# Nanobody replacements against an RloB family protein

Target, an RloB family protein from an unclassified Kitasatospora: MSDFRRRIPRSRKEVCRRVFRSRLLVFCASKKTEKQYLQELKSETKNMTVSIKVVAEPGDPLSVVRAARKYWKANVDDFDACWVVTDVDDFDLTAARQEARQAGIGLAVSDPCFEYWLLLHFRSHDSHLSSYKSVERLLAKHVPGYDKSDLDFSPFKGGVADAVERARKRWDECEGLADRNPSTRMHEIVSEMLA

Starting nanobody binder, numbered sequentially: EVQLQASGGGFVQPGGSLRLSCAASGATSSTYTAGWFRQAPGKEREFVSAIGSEGSDFHYYADSVKGRFTISRDNSKNTVYLQMNSLRAEDTATYYCAWTRRFLARGSYDYWGQGTQVTVSS

Modelled complex:
Amino acid sequence: MSDFRRRIPRSRKEVCRRVFRSRLLVFCASKKTEKQYLQELKSETKNMTVSIKVVAEPGDPLSVVRAARKYWKANVDDFDACWVVTDVDDFDLTAARQEARQAGIGLAVSDPCFEYWLLLHFRSHDSHLSSYKSVERLLAKHVPGYDKSDLDFSPFKGGVADAVERARKRWDECEGLADRNPSTRMHEIVSEMLA
Amino acid sequence: EVQLQASGGGFVQPGGSLRLSCAASGATSSTYTAGWFRQAPGKEREFVSAIGSEGSDFHYYADSVKGRFTISRDNSKNTVYLQMNSLRAEDTATYYCAWTRRFLARGSYDYWGQGTQVTVSS
Repeated sequence: MSDFRRRIPRSRKEVCRRVFRSRLLVFCASKKTEKQYLQELKSETKNMTVSIKVVAEPGDPLSVVRAARKYWKANVDDFDACWVVTDVDDFDLTAARQEARQAGIGLAVSDPCFEYWLLLHFRSHDSHLSSYKSVERLLAKHVPGYDKSDLDFSPFKGGVADAVERARKRWDECEGLADRNPSTRMHEIVSEMLA
Repeated sequence: EVQLQASGGGFVQPGGSLRLSCAASGATSSTYTAGWFRQAPGKEREFVSAIGSEGSDFHYYADSVKGRFTISRDNSKNTVYLQMNSLRAEDTATYYCAWTRRFLARGSYDYWGQGTQVTVSS
């Protein structure tokens, strides 16, 4: 008589849809772009079982992880998972990865940058991307007016599920590789929001 | 279908050790987040520890058990372990393992095993 399922409320369906399956805390290393994306996606999704709080915390990856860790520790009962969204850039991520691991924080890295995640809304791309400029050129073919300082979500809206699948596949193919360019872990956050 | 079997509970004196096991069928351990939860009579279920999928590579512990408990994974046996050292009377509970594909440290997991009893008594 120790089946834990019988000790959970008789049905999650009996509890109003306001009961969250996941309560996400997400710190974003840029001033605006990632936060704007996630907030717009939240407003477009019909998934009432996931809540998300997004904090823009500009800085290097380690400082953002430390800020996220501090905030989550002070609010541990409010969130089920914590993420930091950051680019590879020229940073050495070793210390940030180690601190995130110790704190149970997910590190959603985009290599080379977040715009690779945005590109995946329109197409797959597995060939090396040397810089933000390389990614911007490809993205511009699909979103000619792309402005990272003022994100227009509408062009991306229809491609979110495809981006999740493309990112997941590429991420898995890169497992164990020293060079993960290009790849992004954004699919883990976004798939949870869509579920 | 994912099925989980928790085992390894028992009676132990304060300061003693036990190792709990959570063996799975219907799923590959390396792609899941695995967690341990516990519930003492008359109390709410509480989080104990979690280990991320291999891609996530995280370990997370409730403050009450940090430094005494260690969560680990053996993919060759499709099993997650909880090594419990320096056990105290307040660790007495039914322990449950749970798995999810989602990245969670805490909260409500998707698949649950039957519990295994741990009793710490002088």

Every structure and outcome here was a computed prediction, not a laboratory measurement.

## Serine in place of Asp57, aspartate in place of Arg102

When these replacements entered the starting binder, predicted affinity fell sharply. Asp57 in CDR2 had formed a salt bridge with target Arg101, and Arg102 in CDR3 another with target Glu192. Losing either pairing could have hurt, but the design could not be placed reliably.

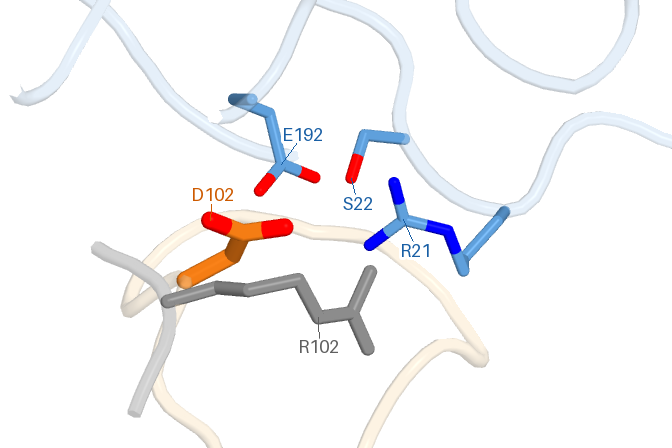
Aspartate in place of Arg102, overlaid on the earlier pose near target Arg21, Ser22 and Glu192 (old side chain gray, new orange, target blue). Dashes in these pictures mark polar contacts in a single prediction; the text goes by what most predictions agree on, which may be fewer bonds.

## Asparagine in place of Phe58, tyrosine in place of Phe103

This pair was classed as strongly affinity-reducing in the prediction. Binder Phe58 had rested against target Arg101 and Gly104, and Phe103 against target Trp83, Ile105 and Gly106. Both replacements added polarity, perhaps unwelcome there, but no dependable binding position emerged and neither could be blamed alone.

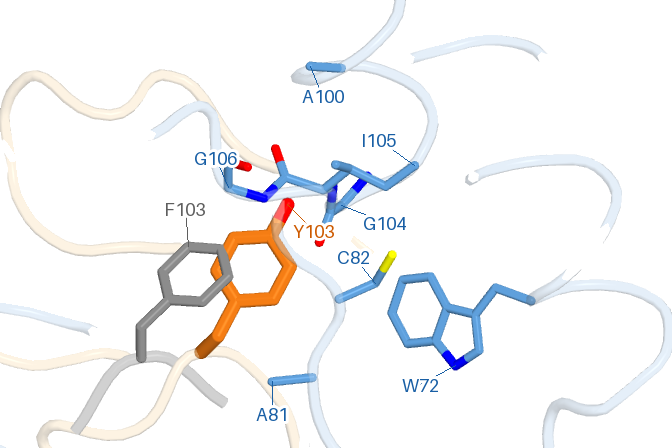
Tyrosine in place of Phe103, overlaid on the earlier pose near target Gly104, Ile105 and Gly106.

## Aspartate in place of Ser56

In predicted binding, this replacement made the binder superior to the starting design. Serine's hydrogen bond to target Arg185 became a salt bridge, and the binder shifted. The added charge attraction probably explained the gain, and Asp56 was carried forward.

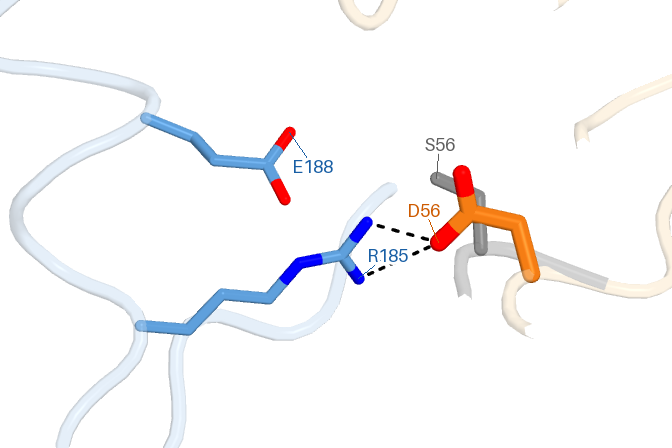
Aspartate in place of Ser56, with target Arg185 and Glu188.

## Glutamate in place of Gly55

With glutamate here in CDR2, predicted affinity held level with the best design so far. Glycine had made no lasting contact, and glutamate merely came near the similarly charged target Glu175. Gly55 stayed.

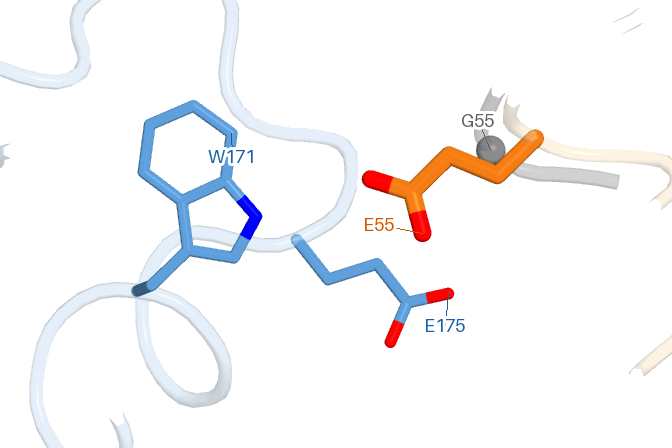
Glutamate in place of Gly55, with target Trp171 and Glu175.

## Arginine in place of Thr31

The prediction classed this CDR1 replacement as affinity-neutral, and it was dropped. Neither side chain consistently reached the target. Elsewhere, binder Tyr60 met target Ala103 and binder Asp63 paired with target Lys73, without evident benefit.

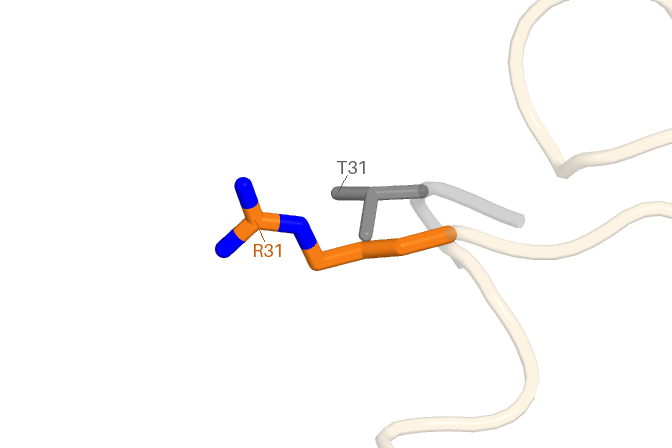
Arginine in place of Thr31, with no target residue close enough to draw.

## Isoleucine in place of Ala105, proline in place of Ser108

Together these CDR3 replacements were predicted to bind far better than the best design so far, and both were kept. Isoleucine preserved alanine's backbone hydrogen bond to target Asp80 while offering target Trp72 a larger hydrophobic surface. Proline settled against target Arg21, which serine had only grazed, and may have stiffened the loop. As the binder shifted, its Tyr60 reached target Ala103 and its Arg106 reached target Val76. Neither replacement could be credited alone.

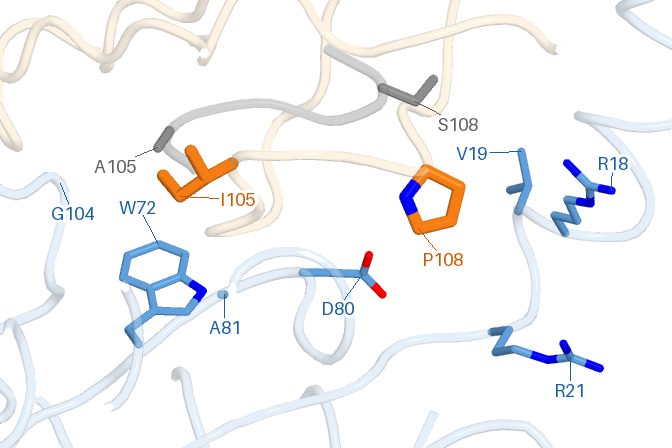
Isoleucine in place of Ala105 and proline in place of Ser108, with target Arg21, Trp72 and Asp80.

## Isoleucine in place of Phe103, lysine in place of Arg106

Once these went in, predicted affinity dropped steeply, so both were discarded. Ile103 still touched target Trp83 but left target Ala81, Ile105 and Gly106 for Leu24, Glu188, Ile189 and Glu192. Lys106 kept the backbone bond to target Asp80 but lost arginine's hydrogen bond to target Val76 and salt bridge to target Asp77. Either disruption could have contributed.

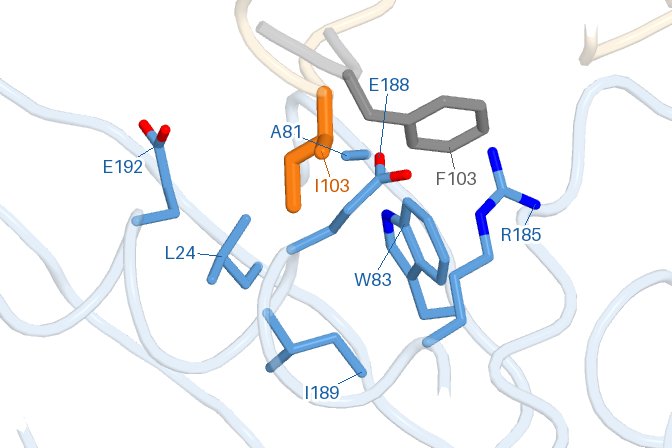
Isoleucine in place of Phe103, with target Leu24, Trp83 and Ile189.

## Tyrosine in place of Arg102

This design was rated strongly affinity-reducing by the prediction and set aside. Tyrosine lay against target Glu192 and Ala195 but could not reproduce arginine's salt bridge to Glu192. The binder moved, pulling its Phe58 off target Arg101 and Gly104, and its Tyr60 off target Trp72. The positive charge may have anchored the wider interface.

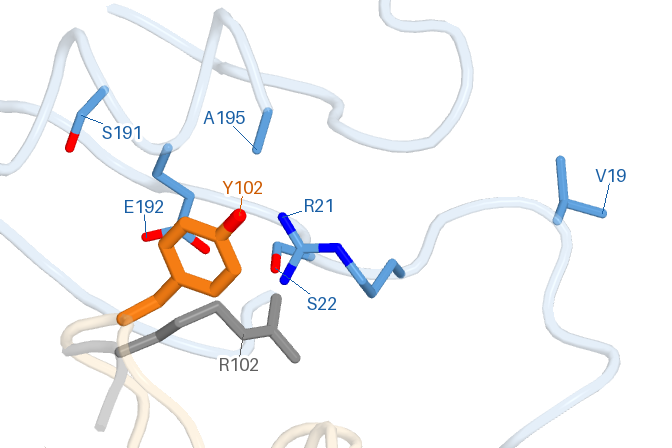
Tyrosine in place of Arg102, with target Glu192 and Ala195.

## Arginine in place of Thr31, revisited

Tried on the updated binder, arginine left predicted binding on par with the best design so far. Although the binder shifted, the position still found no stable partner, and threonine remained.

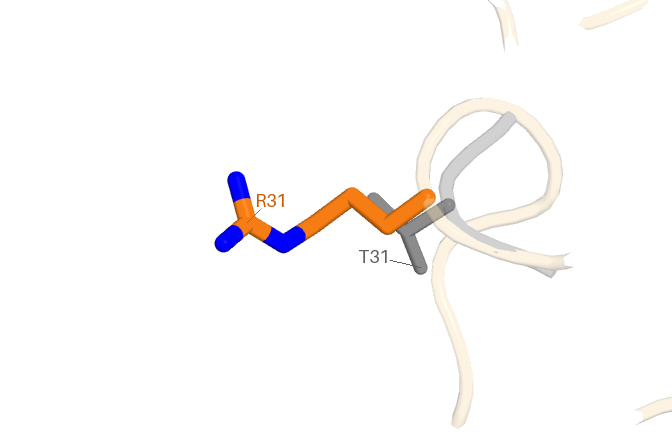
Arginine in place of Thr31, with no target residue within drawing distance.

## Leucine in place of Phe103

With leucine installed, predicted affinity fell a long way. The binder shifted, and this position retained target Trp83 and Ile105 but lost target Ala81 and Gly106. Being hydrophobic was apparently insufficient without the broad, flat ring, so Phe103 stayed.

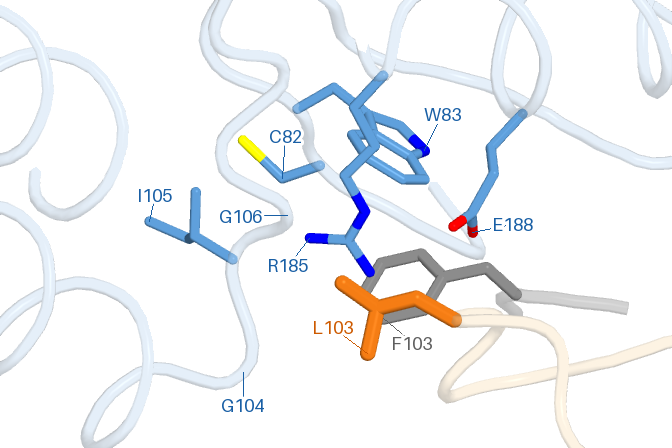
Leucine in place of Phe103, with target Trp83, Ile105 and Gly106.

## Threonine in place of Phe103

The predicted classification was strongly affinity-reducing, and threonine was rejected. Small and polar, it probably could not cover the patch around target Trp83 as phenylalanine had, although the modelled placement was too uncertain to show contacts.

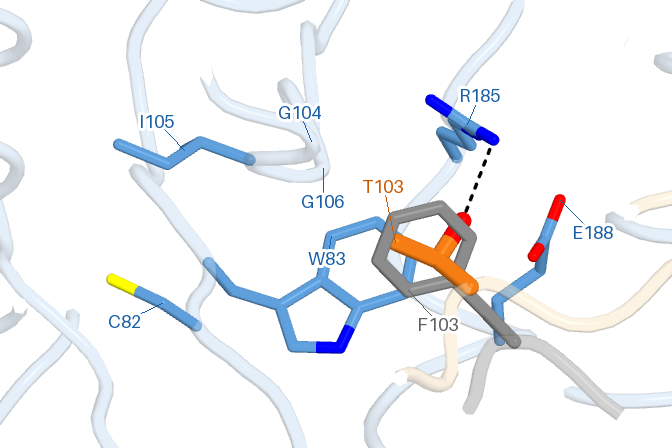
Threonine in place of Phe103, with target Trp83, Ile105 and Gly106.

## Tyrosine in place of Arg106

For binding the target, this design was predicted to be far inferior to the best design so far, and it was abandoned. Tyrosine touched target Trp72, Val76 and Asp80 and kept the backbone bond to Asp80, but gave up the Asp77 salt bridge and Val76 hydrogen bond. Despite some new packing elsewhere, binder Asp57 left target Arg101 and binder Tyr60 left target Trp72. A bulky, uncharged ring seemed ill-suited to this acidic spot.

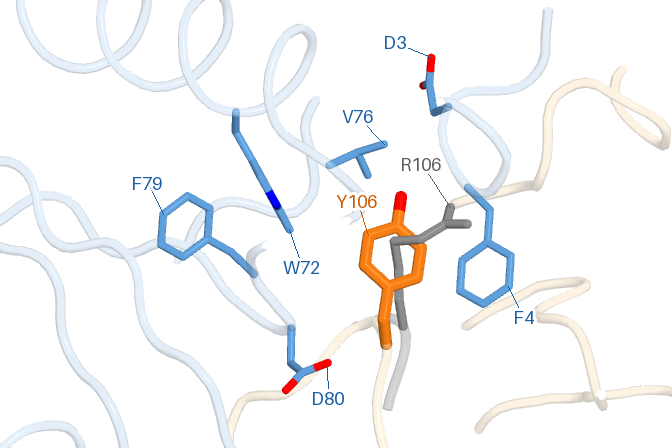
Tyrosine in place of Arg106, with the old binder overlaid on the new pose near target Trp72, Val76 and Asp80.

## Threonine in place of Leu104

When threonine entered here in CDR3, predicted affinity rose, and it was carried forward. Leucine had only brushed the target, whereas threonine hydrogen-bonded to the backbone of target Asp80. Binder Ile105 also reached target Gly104, while binder Arg106 released target Val76. A small polar group apparently used this position better than loosely fitting bulk.

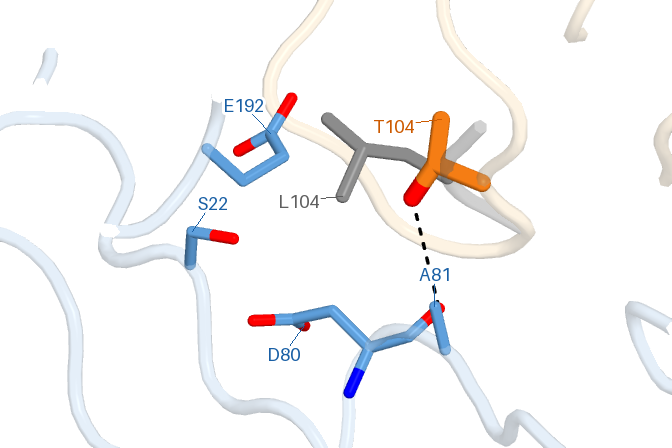
Threonine in place of Leu104, with target Ser22, Asp80 and Ala81.

## Methionine in place of Phe103

The prediction placed this design in the affinity-reducing class, and it was not kept. Methionine maintained the contacts with target Trp83, Ile105 and Gly106 and added target Gly104, which binder Ile105 lost. Its long, flexible chain probably imitated the ring only in part.

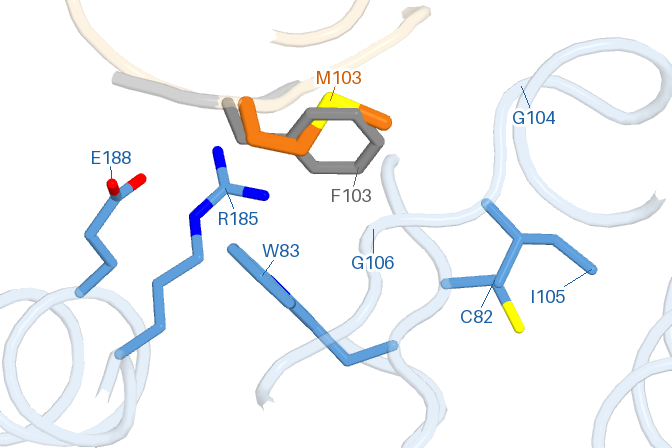
Methionine in place of Phe103, with target Trp83, Gly104, Ile105 and Gly106.

## Lysine in place of Arg106, glutamate in place of Pro108

In predicted binding, this pair matched the best design so far and was not adopted. Lysine traded the salt bridge with target Asp77 for a hydrogen bond to the backbone of target Val76. Glutamate exchanged proline's contact with target Ser22 for a salt bridge and backbone bond with target Arg21. Binder Thr104 lost its bond to target Asp80. Gains and losses may have cancelled.

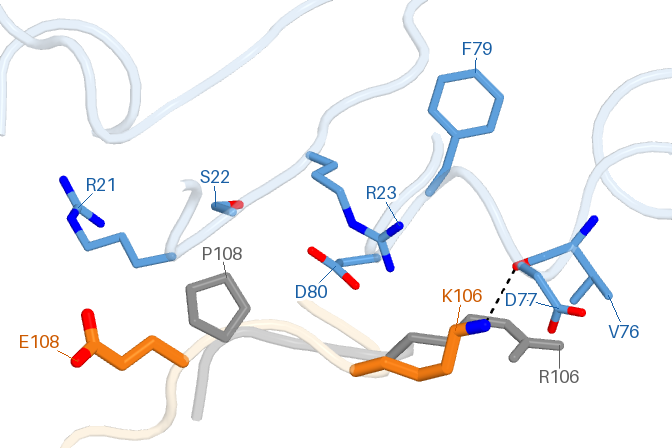
Lysine in place of Arg106 and glutamate in place of Pro108, with target Arg21, Val76, Asp77 and Asp80.

## Lysine in place of Arg102

With lysine here, predicted affinity held. The salt bridge to target Glu192 survived despite the nearby positive charge of target Arg21, suggesting that charge mattered more than arginine's shape. Arg102 stayed.

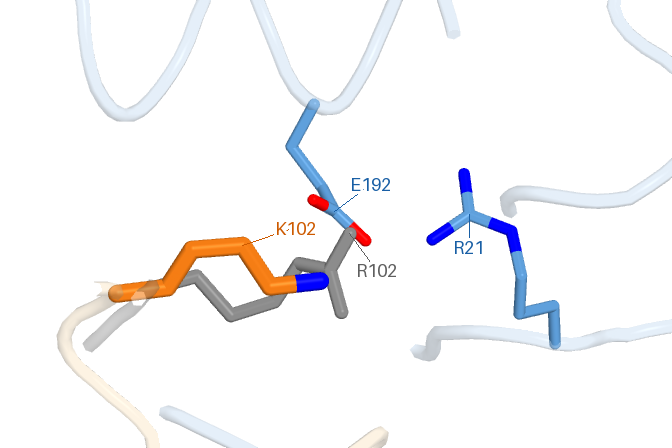
Lysine in place of Arg102, with target Arg21 and Glu192.

## Valine in place of Gly107

This CDR3 replacement was classed as lowering predicted affinity and was discarded. Glycine had skimmed target Ser22 and Asp80. Valine pressed against Asp80, and binder Arg106 regained its hydrogen bond to target Val76. These contacts did not explain the loss; perhaps the loop needed glycine's backbone freedom.

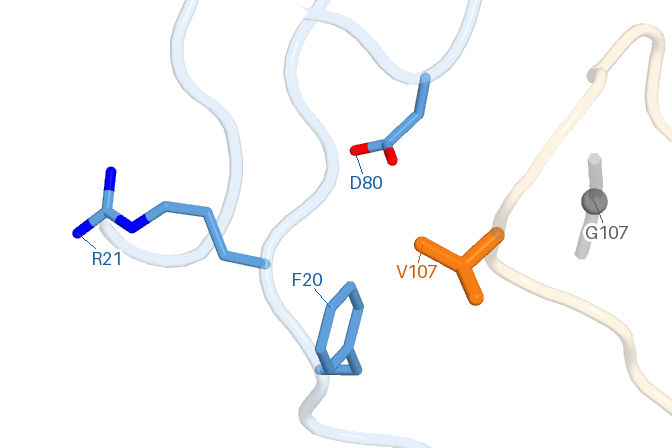
Valine in place of Gly107, with target Phe20, Arg21 and Asp80.

## The final design

The best design overall carried Asp56, Thr104, Ile105 and Pro108. It had a confidently modelled interface and was predicted to bind far better than the starting nanobody.

Final sequence: EVQLQASGGGFVQPGGSLRLSCAASGATSSTYTAGWFRQAPGKEREFVSAIGSEGDDFHYYADSVKGRFTISRDNSKNTVYLQMNSLRAEDTATYYCAWTRRFTIRGPYDYWGQGTQVTVSS

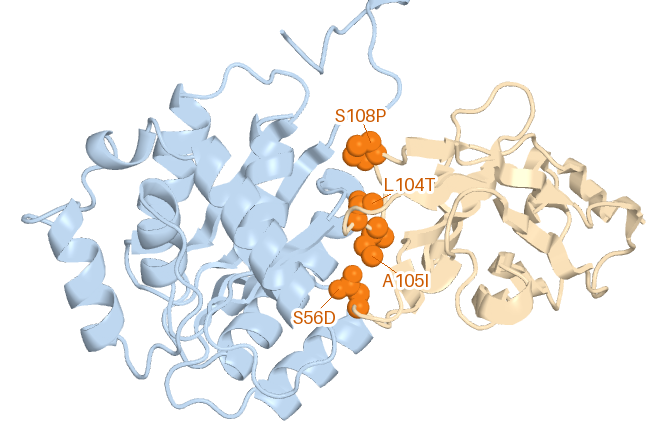
The final complex, with the target pale blue, the binder pale orange and the side chains that differ from the start as orange spheres.

## What this target wanted from a binder

The predictions favored a hydrophobic CDR3 center flanked by complementary charges. Binder position 103 did best with phenylalanine against target Trp83, Ile105 and Gly106. Position 102 favored arginine or lysine facing target Glu192, and position 56 aspartate facing target Arg185. Arg106 paired with target Asp77, though lysine was tolerated alongside Glu108.

Binder Thr104, Ile105 and Arg106 held target Asp80 through hydrogen bonds to its backbone, with Ile105 and Pro108 favored as a pair. Binder Asp57 and Phe58 rested on target Arg101, and framework Tyr60 on target Trp72, but none was tested alone.

The predictions argued against smaller or nonaromatic side chains at binder position 103, tyrosine at 102 or 106, and valine at 107. Adding charge at 31 or 55, where it found no complementary partner, brought no predicted benefit.